Reading a Binder Against an Anti-Sigma Factor, One Mutation at a Time

The target is an anti-sigma regulatory factor (Ser/Thr protein kinase) from Sedimentibacter, a member of a family known for holding sigma factors, and so transcription, in check. The binder is a minibinder of 77 residues. Everything said here about binding rests on computed structures and computed comparisons, not on laboratory measurements.

Target sequence: MTENFLKRYSFNIAANDFINAGKASSAIKGNLKSMGINAHIVRRIAIISYEAEINIVIHSLGGQLHCDLYHDRIVITSNDVGPGINDIEMAMTEGFSTAPESVRELGFGAGMGLPNMKKYSDDFKITSGSNGTEIVITIFL

Starting binder sequence: MSFEDINFEDFNLDDVEIMQLKRLETALERSIKKKDVKRARRILKRIEEIFESSDEGMDDDDAKKLLKALEKEIEKI

In the starting model, two binder helices lie against the target. Near the start of the first helix, the binder's acidic D14, D15 and E17 pair with the target's basic K29 and R43. Further along, V16, M19, Q20 and R23 gather around the target's Y50, L24 meets I19, T26 meets L106, and R30 pairs with E105. The second helix brings R39, R42, I43 and R46 to the target's I19, a loop residue. R46 also forms a hydrogen bond to the backbone of I19 and lies along K23, despite their like charges. Beyond that helix, the binder's D55 pairs with the target's K33. This is the first parent sequence; whenever a design is predicted to improve on it, that design becomes the new parent.

What happens if the second helix of the binder carries R46Q? The mutation is predicted to be very harmful, and the parent sequence stays. In the parent, R46 bonds to the backbone of I19 and rests on I19 and K23; with Q46, the model no longer settles on a clear placement. Glutamine is polar but shorter and uncharged, so it probably cannot replace arginine's long reach.

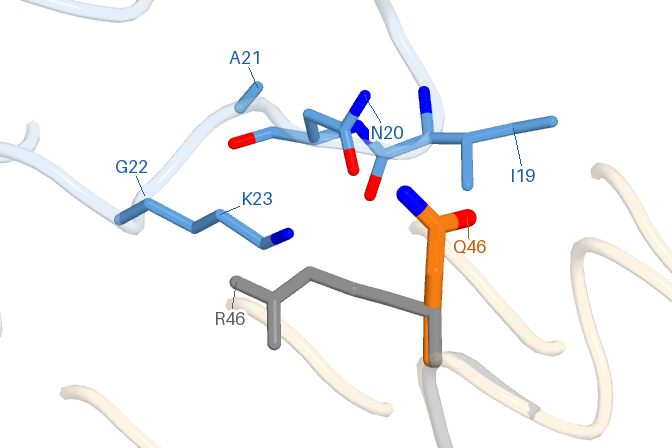
Binder mutation R46Q laid onto the parent's pose, with the old side chain gray, the new one orange and target residues I19, N20, A21, G22 and K23 blue. Dashes in these pictures mark polar contacts in a single prediction; some don't hold up in repeat predictions, and the text doesn't count them.

What if the same position takes a much smaller residue, R46S? This too is expected to hurt binding badly, and R46 is kept. The arginine's contacts with I19 and K23 have no dependable replacement, since the model is unsure where S46 would sit. Serine is probably just too small to span the same ground.

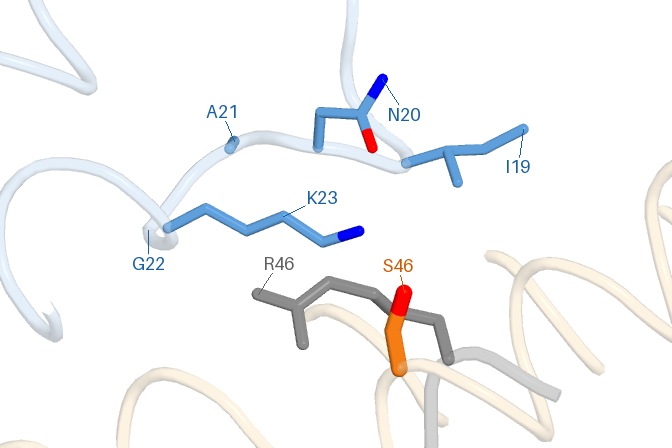
Binder mutation R46S beside target residues I19, N20, A21, G22 and K23.

Now consider two mutations on the first helix, E17Q and R30E: how does the pair fare? It is a far poorer predicted binder than the parent sequence, which remains in place. E17 had paired with the target's K29 and R30 with its E105, and neither new side chain is placed with confidence. E17Q removes a charge, while R30E would set acid against acid, a likely source of repulsion. Because the two were made together, the damage cannot be divided between them.

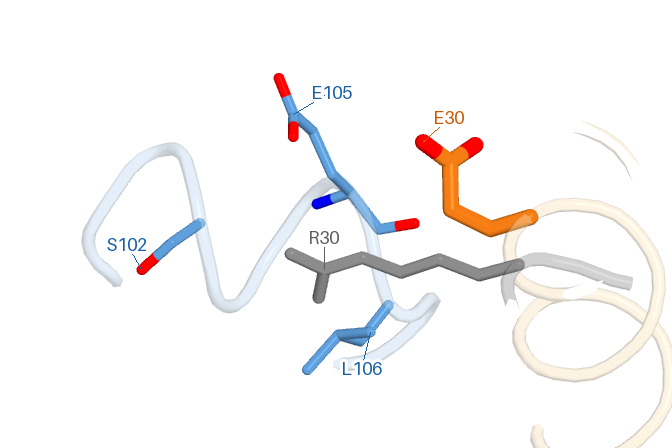
Binder mutation R30E beside target residues S102, E105 and L106.

How does a design with R23E on the first helix and R42T on the second compare? Computed binding goes down, so neither mutation is carried forward. R23 had bonded to the target's Y50 and packed on Y50 and F108, while R42 had rested on I19. Both replacements are left without a trustworthy position. Each gives up a long side chain with contacts, but this pair cannot show which loss matters more.

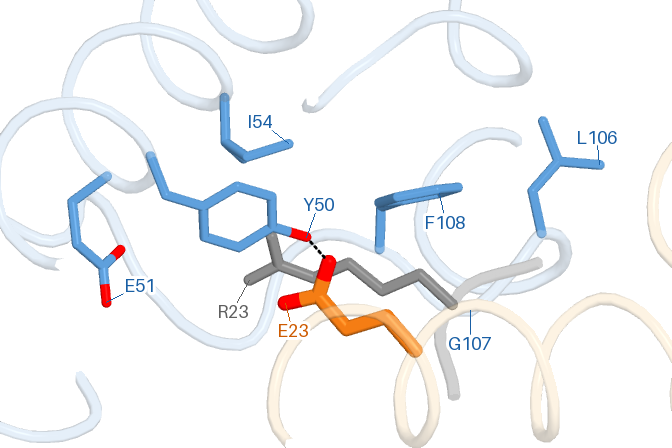
Binder mutation R23E beside target residues Y50, E51, I54, L106, G107 and F108.

What does A27L, near the middle of the first helix, do? The modelled interface improves, and A27L joins the parent sequence. A27 had made only marginal contact with the target's L106; L27 reaches F18, I19 and L106. Binder R30 now also touches L106, although R42 gives up its contact with I19. The likely reason is simple: a larger greasy side chain covers more of a greasy patch.

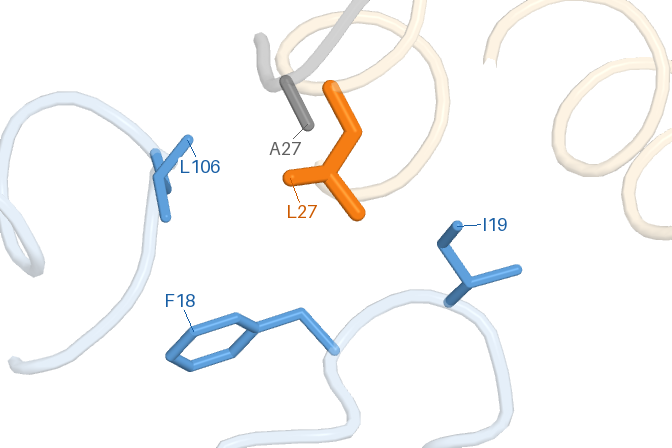
Binder mutation A27L beside target residues F18, I19 and L106.

With L27 in place, is R46Q received any differently? No: it is again predicted to be very harmful, and R46 stays. In this parent, the arginine bonds to the backbone of both I19 and A21 while still lying on I19 and K23. Q46 once more has no reliable placement. The inference from before still fits, that glutamine lacks the needed length and charge.

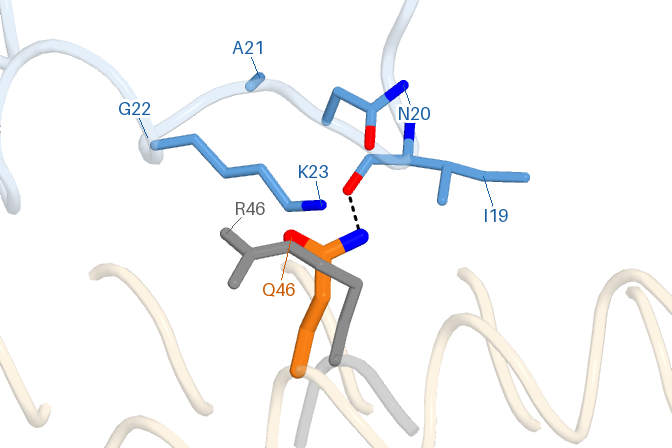
Binder mutation R46Q, made in the parent carrying L27, beside target residues I19, N20, A21, G22 and K23.

What if R30Q removes the positive charge further along the first helix? The change is predicted to be harmless, but it brings no gain, so R30 remains. The arginine had paired with the target's E105 and packed on L106, whereas Q30 only grazes both. This salt bridge therefore seems to add little to predicted binding, and a neutral side chain at least avoids repelling E105.

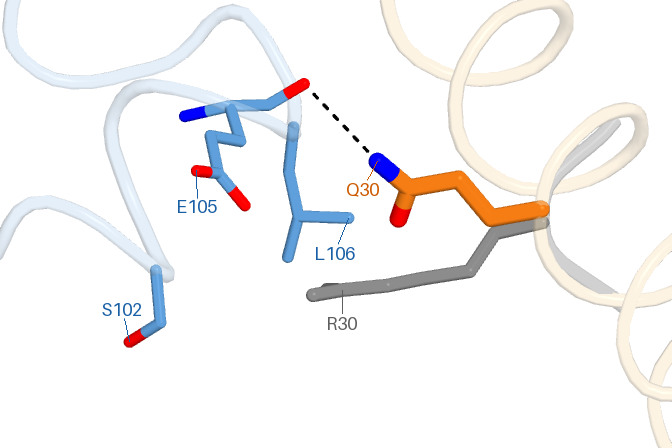
Binder mutation R30Q beside target residues S102, E105 and L106.

Position 46 faces the basic K23 of the target, so what does the acidic R46E do there? It is expected to hurt severely, and the parent sequence is unchanged. E46 does form a salt bridge with K23, and binder Q20 gains contacts with G22 and S26. Yet the arginine's bonds to the backbone of I19 and A21, and its packing on I19, are gone. The opposite charge apparently does not make up for them.

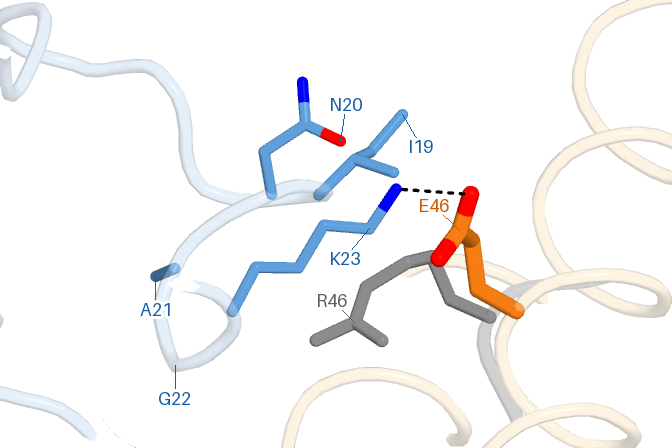
Binder mutation R46E beside target residues I19, N20, A21, G22 and K23.

How does a design fare with L24V on the first helix and R46Q on the second? It is a much poorer predicted binder, and both mutations are dropped. L24 had packed on the target's I19, close to where R46 works, and neither replacement is confidently positioned. R46Q alone is already about this damaging, so the result says little about L24V.

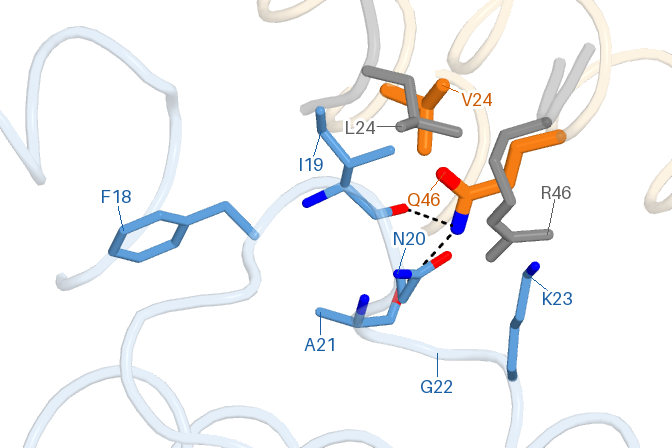
Binder mutations R46Q and L24V beside target residues F18, I19, N20, A21, G22 and K23.

Next come two mutations on the first helix, D15E and R23L: what do they do together? Computed binding goes up, and both enter the parent sequence. E15 keeps the salt bridge with the target's R43. L23 gives up the arginine's hydrogen bonds to Y50 and to the backbone of G107, but packs on F18, L106 and F108. Trading a charged side chain for a greasy one probably suits these greasy neighbors, though the pair does not prove which mutation brings the gain.

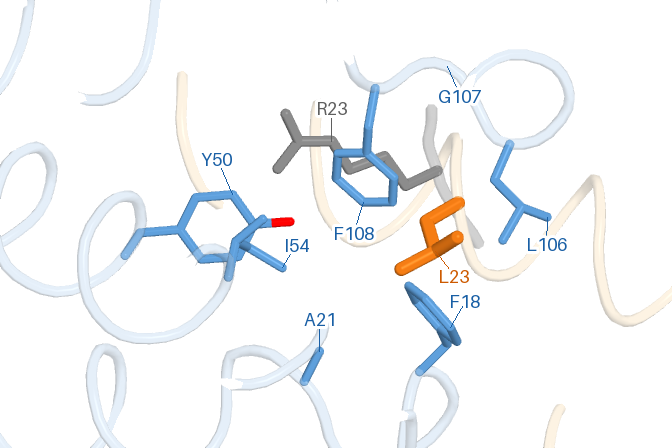
Binder mutation R23L beside target residues F18, A21, Y50, I54, L106, G107 and F108.

What follows from E15R and E17D, close together on the first helix? The modelled interface deteriorates, and both positions keep glutamate. D17 still pairs with the target's K29, but R15 exchanges its salt bridge with R43 for a hydrogen bond to Y120. Binder Q20 also loses its bond to the backbone of G22. Placing a positive charge near R43 is a plausible cause, although a share from E17D cannot be excluded.

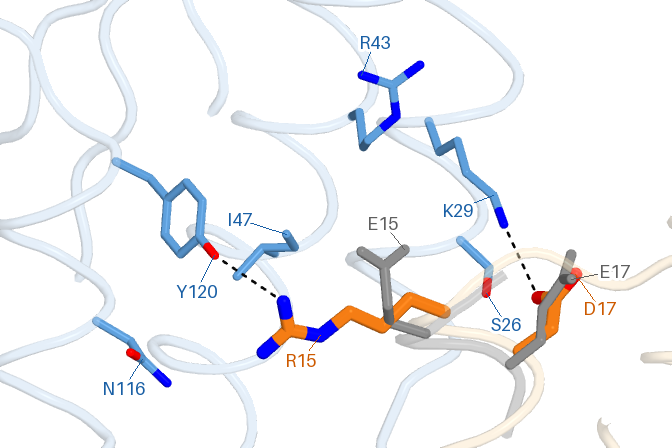
Binder mutations E15R and E17D beside target residues S26, K29, R43, I47, N116 and Y120.

Can an aromatic ring serve at position 20 of the first helix, through Q20F? It is predicted to be very harmful, so Q20 stays. F20 packs on the target's A21, G22 and Y50, but the glutamine's bond to the backbone of G22 disappears and binder V16 loses A46. These contacts do not fully explain so large a drop; a bulky ring may simply fit poorly here.

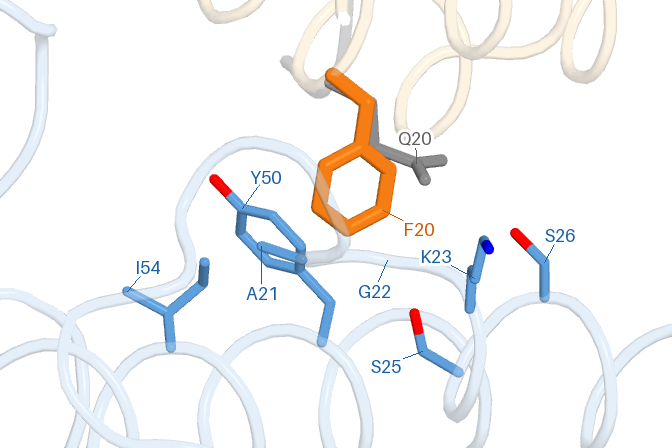
Binder mutation Q20F beside target residues A21, G22, K23, S25, S26, Y50 and I54.

How does the parent sequence respond to L23D on the first helix with E49N on the second? Computed binding goes down, and neither mutation is kept. D23 bonds to the target's Y50 and still touches F108, but F18 and L106 lose their partner. Binder L24 and L27 also come away from I19, and Q20 from G22, while E15, V16 and T26 pick up new contacts. An acid is probably ill suited to greasy surroundings. E49 had hardly met K23, and N49 has no lasting contact, but its share is not isolated.

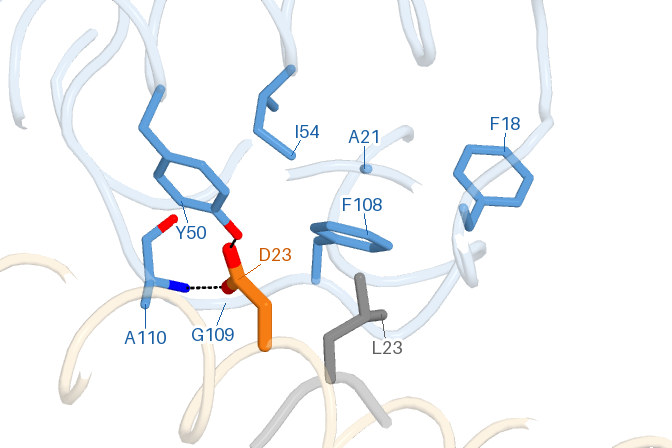
Binder mutation L23D beside target residues F18, A21, Y50, I54, F108, G109 and A110.

What if E15D and M19F are made together on the first helix? This is a poorer predicted binder, and the parent sequence holds. D15 still pairs with the target's R43, and F19 still packs on Y50, just as the earlier residues did. The contacts offer no explanation, and the blame cannot be assigned to either mutation.

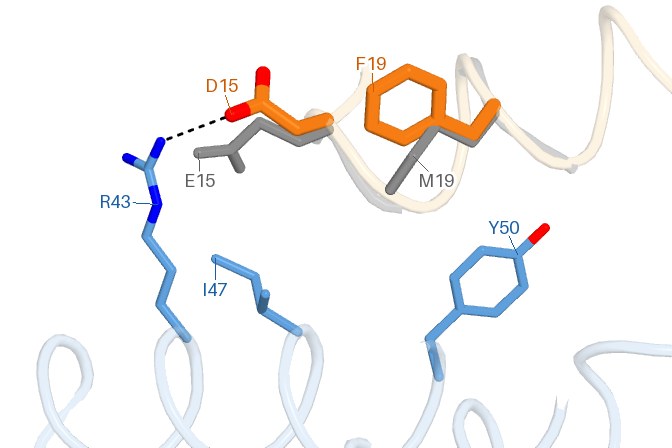
Binder mutations E15D and M19F beside target residues R43, I47 and Y50.

Two neighbors on the first helix change next, M19R and Q20M: with what result? The pair is predicted to be helpful, and both mutations are carried forward. R19 keeps the packing on the target's Y50 and adds a salt bridge with E51. M20 gives up the bond to the backbone of G22 but still packs on G22 and Y50, and E15 now touches I47. Opposite charges meeting at E51 are a likely benefit, though the contribution of each mutation remains unknown.

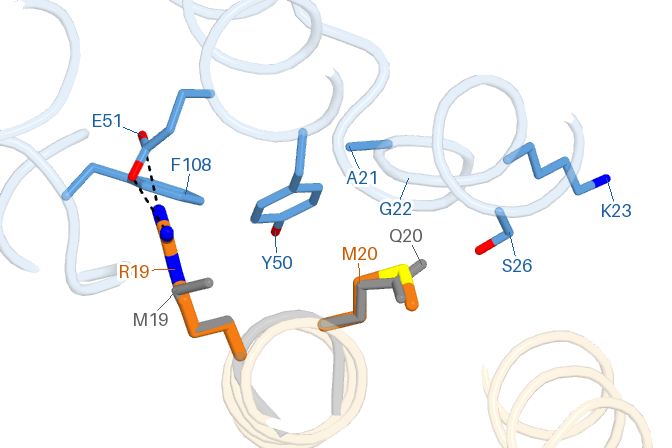
Binder mutations Q20M and M19R beside target residues A21, G22, K23, S26, Y50, E51 and F108.

Lastly, what do T26I and S31A, both on the first helix, change? Predicted binding is about level with the parent sequence, so neither is adopted. I26 packs on the target's L106, where T26 had only skimmed E105 and L106. Position 31 has no steady contact before or after. The added greasy contact evidently brings no clear predicted gain in this pairing.

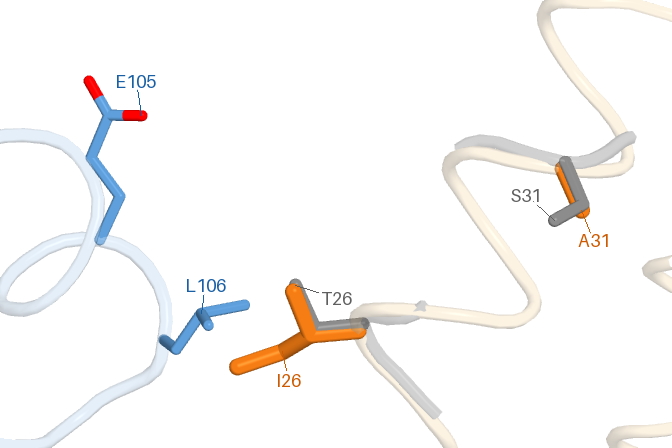
Binder mutations T26I and S31A beside target residues E105 and L106.

The overall best is therefore the parent that carries D15E, M19R, Q20M, R23L and A27L. It is predicted to bind far better than the starting design.

Final binder sequence: MSFEDINFEDFNLDEVEIRMLKLLETLLERSIKKKDVKRARRILKRIEEIFESSDEGMDDDDAKKLLKALEKEIEKI

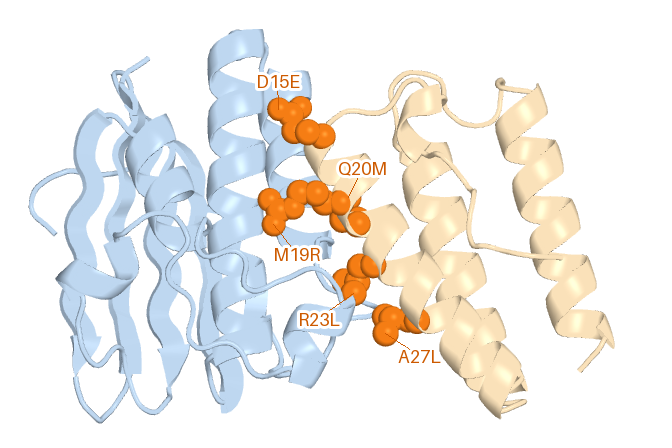
The whole final complex, with the target pale blue, the binder pale orange and the side chains that differ from the start shown as orange spheres.

What does this target want from a binder? The predictions favor, above all, an arginine at position 46, long enough to bond to the backbone of I19 and A21 while lying on I19 and K23. Glutamine, serine and glutamate there all come out far worse. They also favor greasy side chains facing F18, I19, L106 and F108. Leucine at 27 has the clearest support, having been tested alone; leucine at 23 arrives in a helpful pair, and acids at 23 appear only in harmful ones.

Around the target's basic K29 and R43, the predictions favor keeping acids at 17 and 15, with glutamate at 15 in the best design, though every test there involved two mutations. Beside Y50 and E51, arginine at 19 and methionine at 20 do well together, while phenylalanine at 20 is best avoided. Position 30 tolerates a neutral glutamine, but an acid facing E105 looks risky, and position 26 seems forgiving. D14, V16, R39, I43 and D55 also touch the target in the final model, but none was varied, so their importance remains open.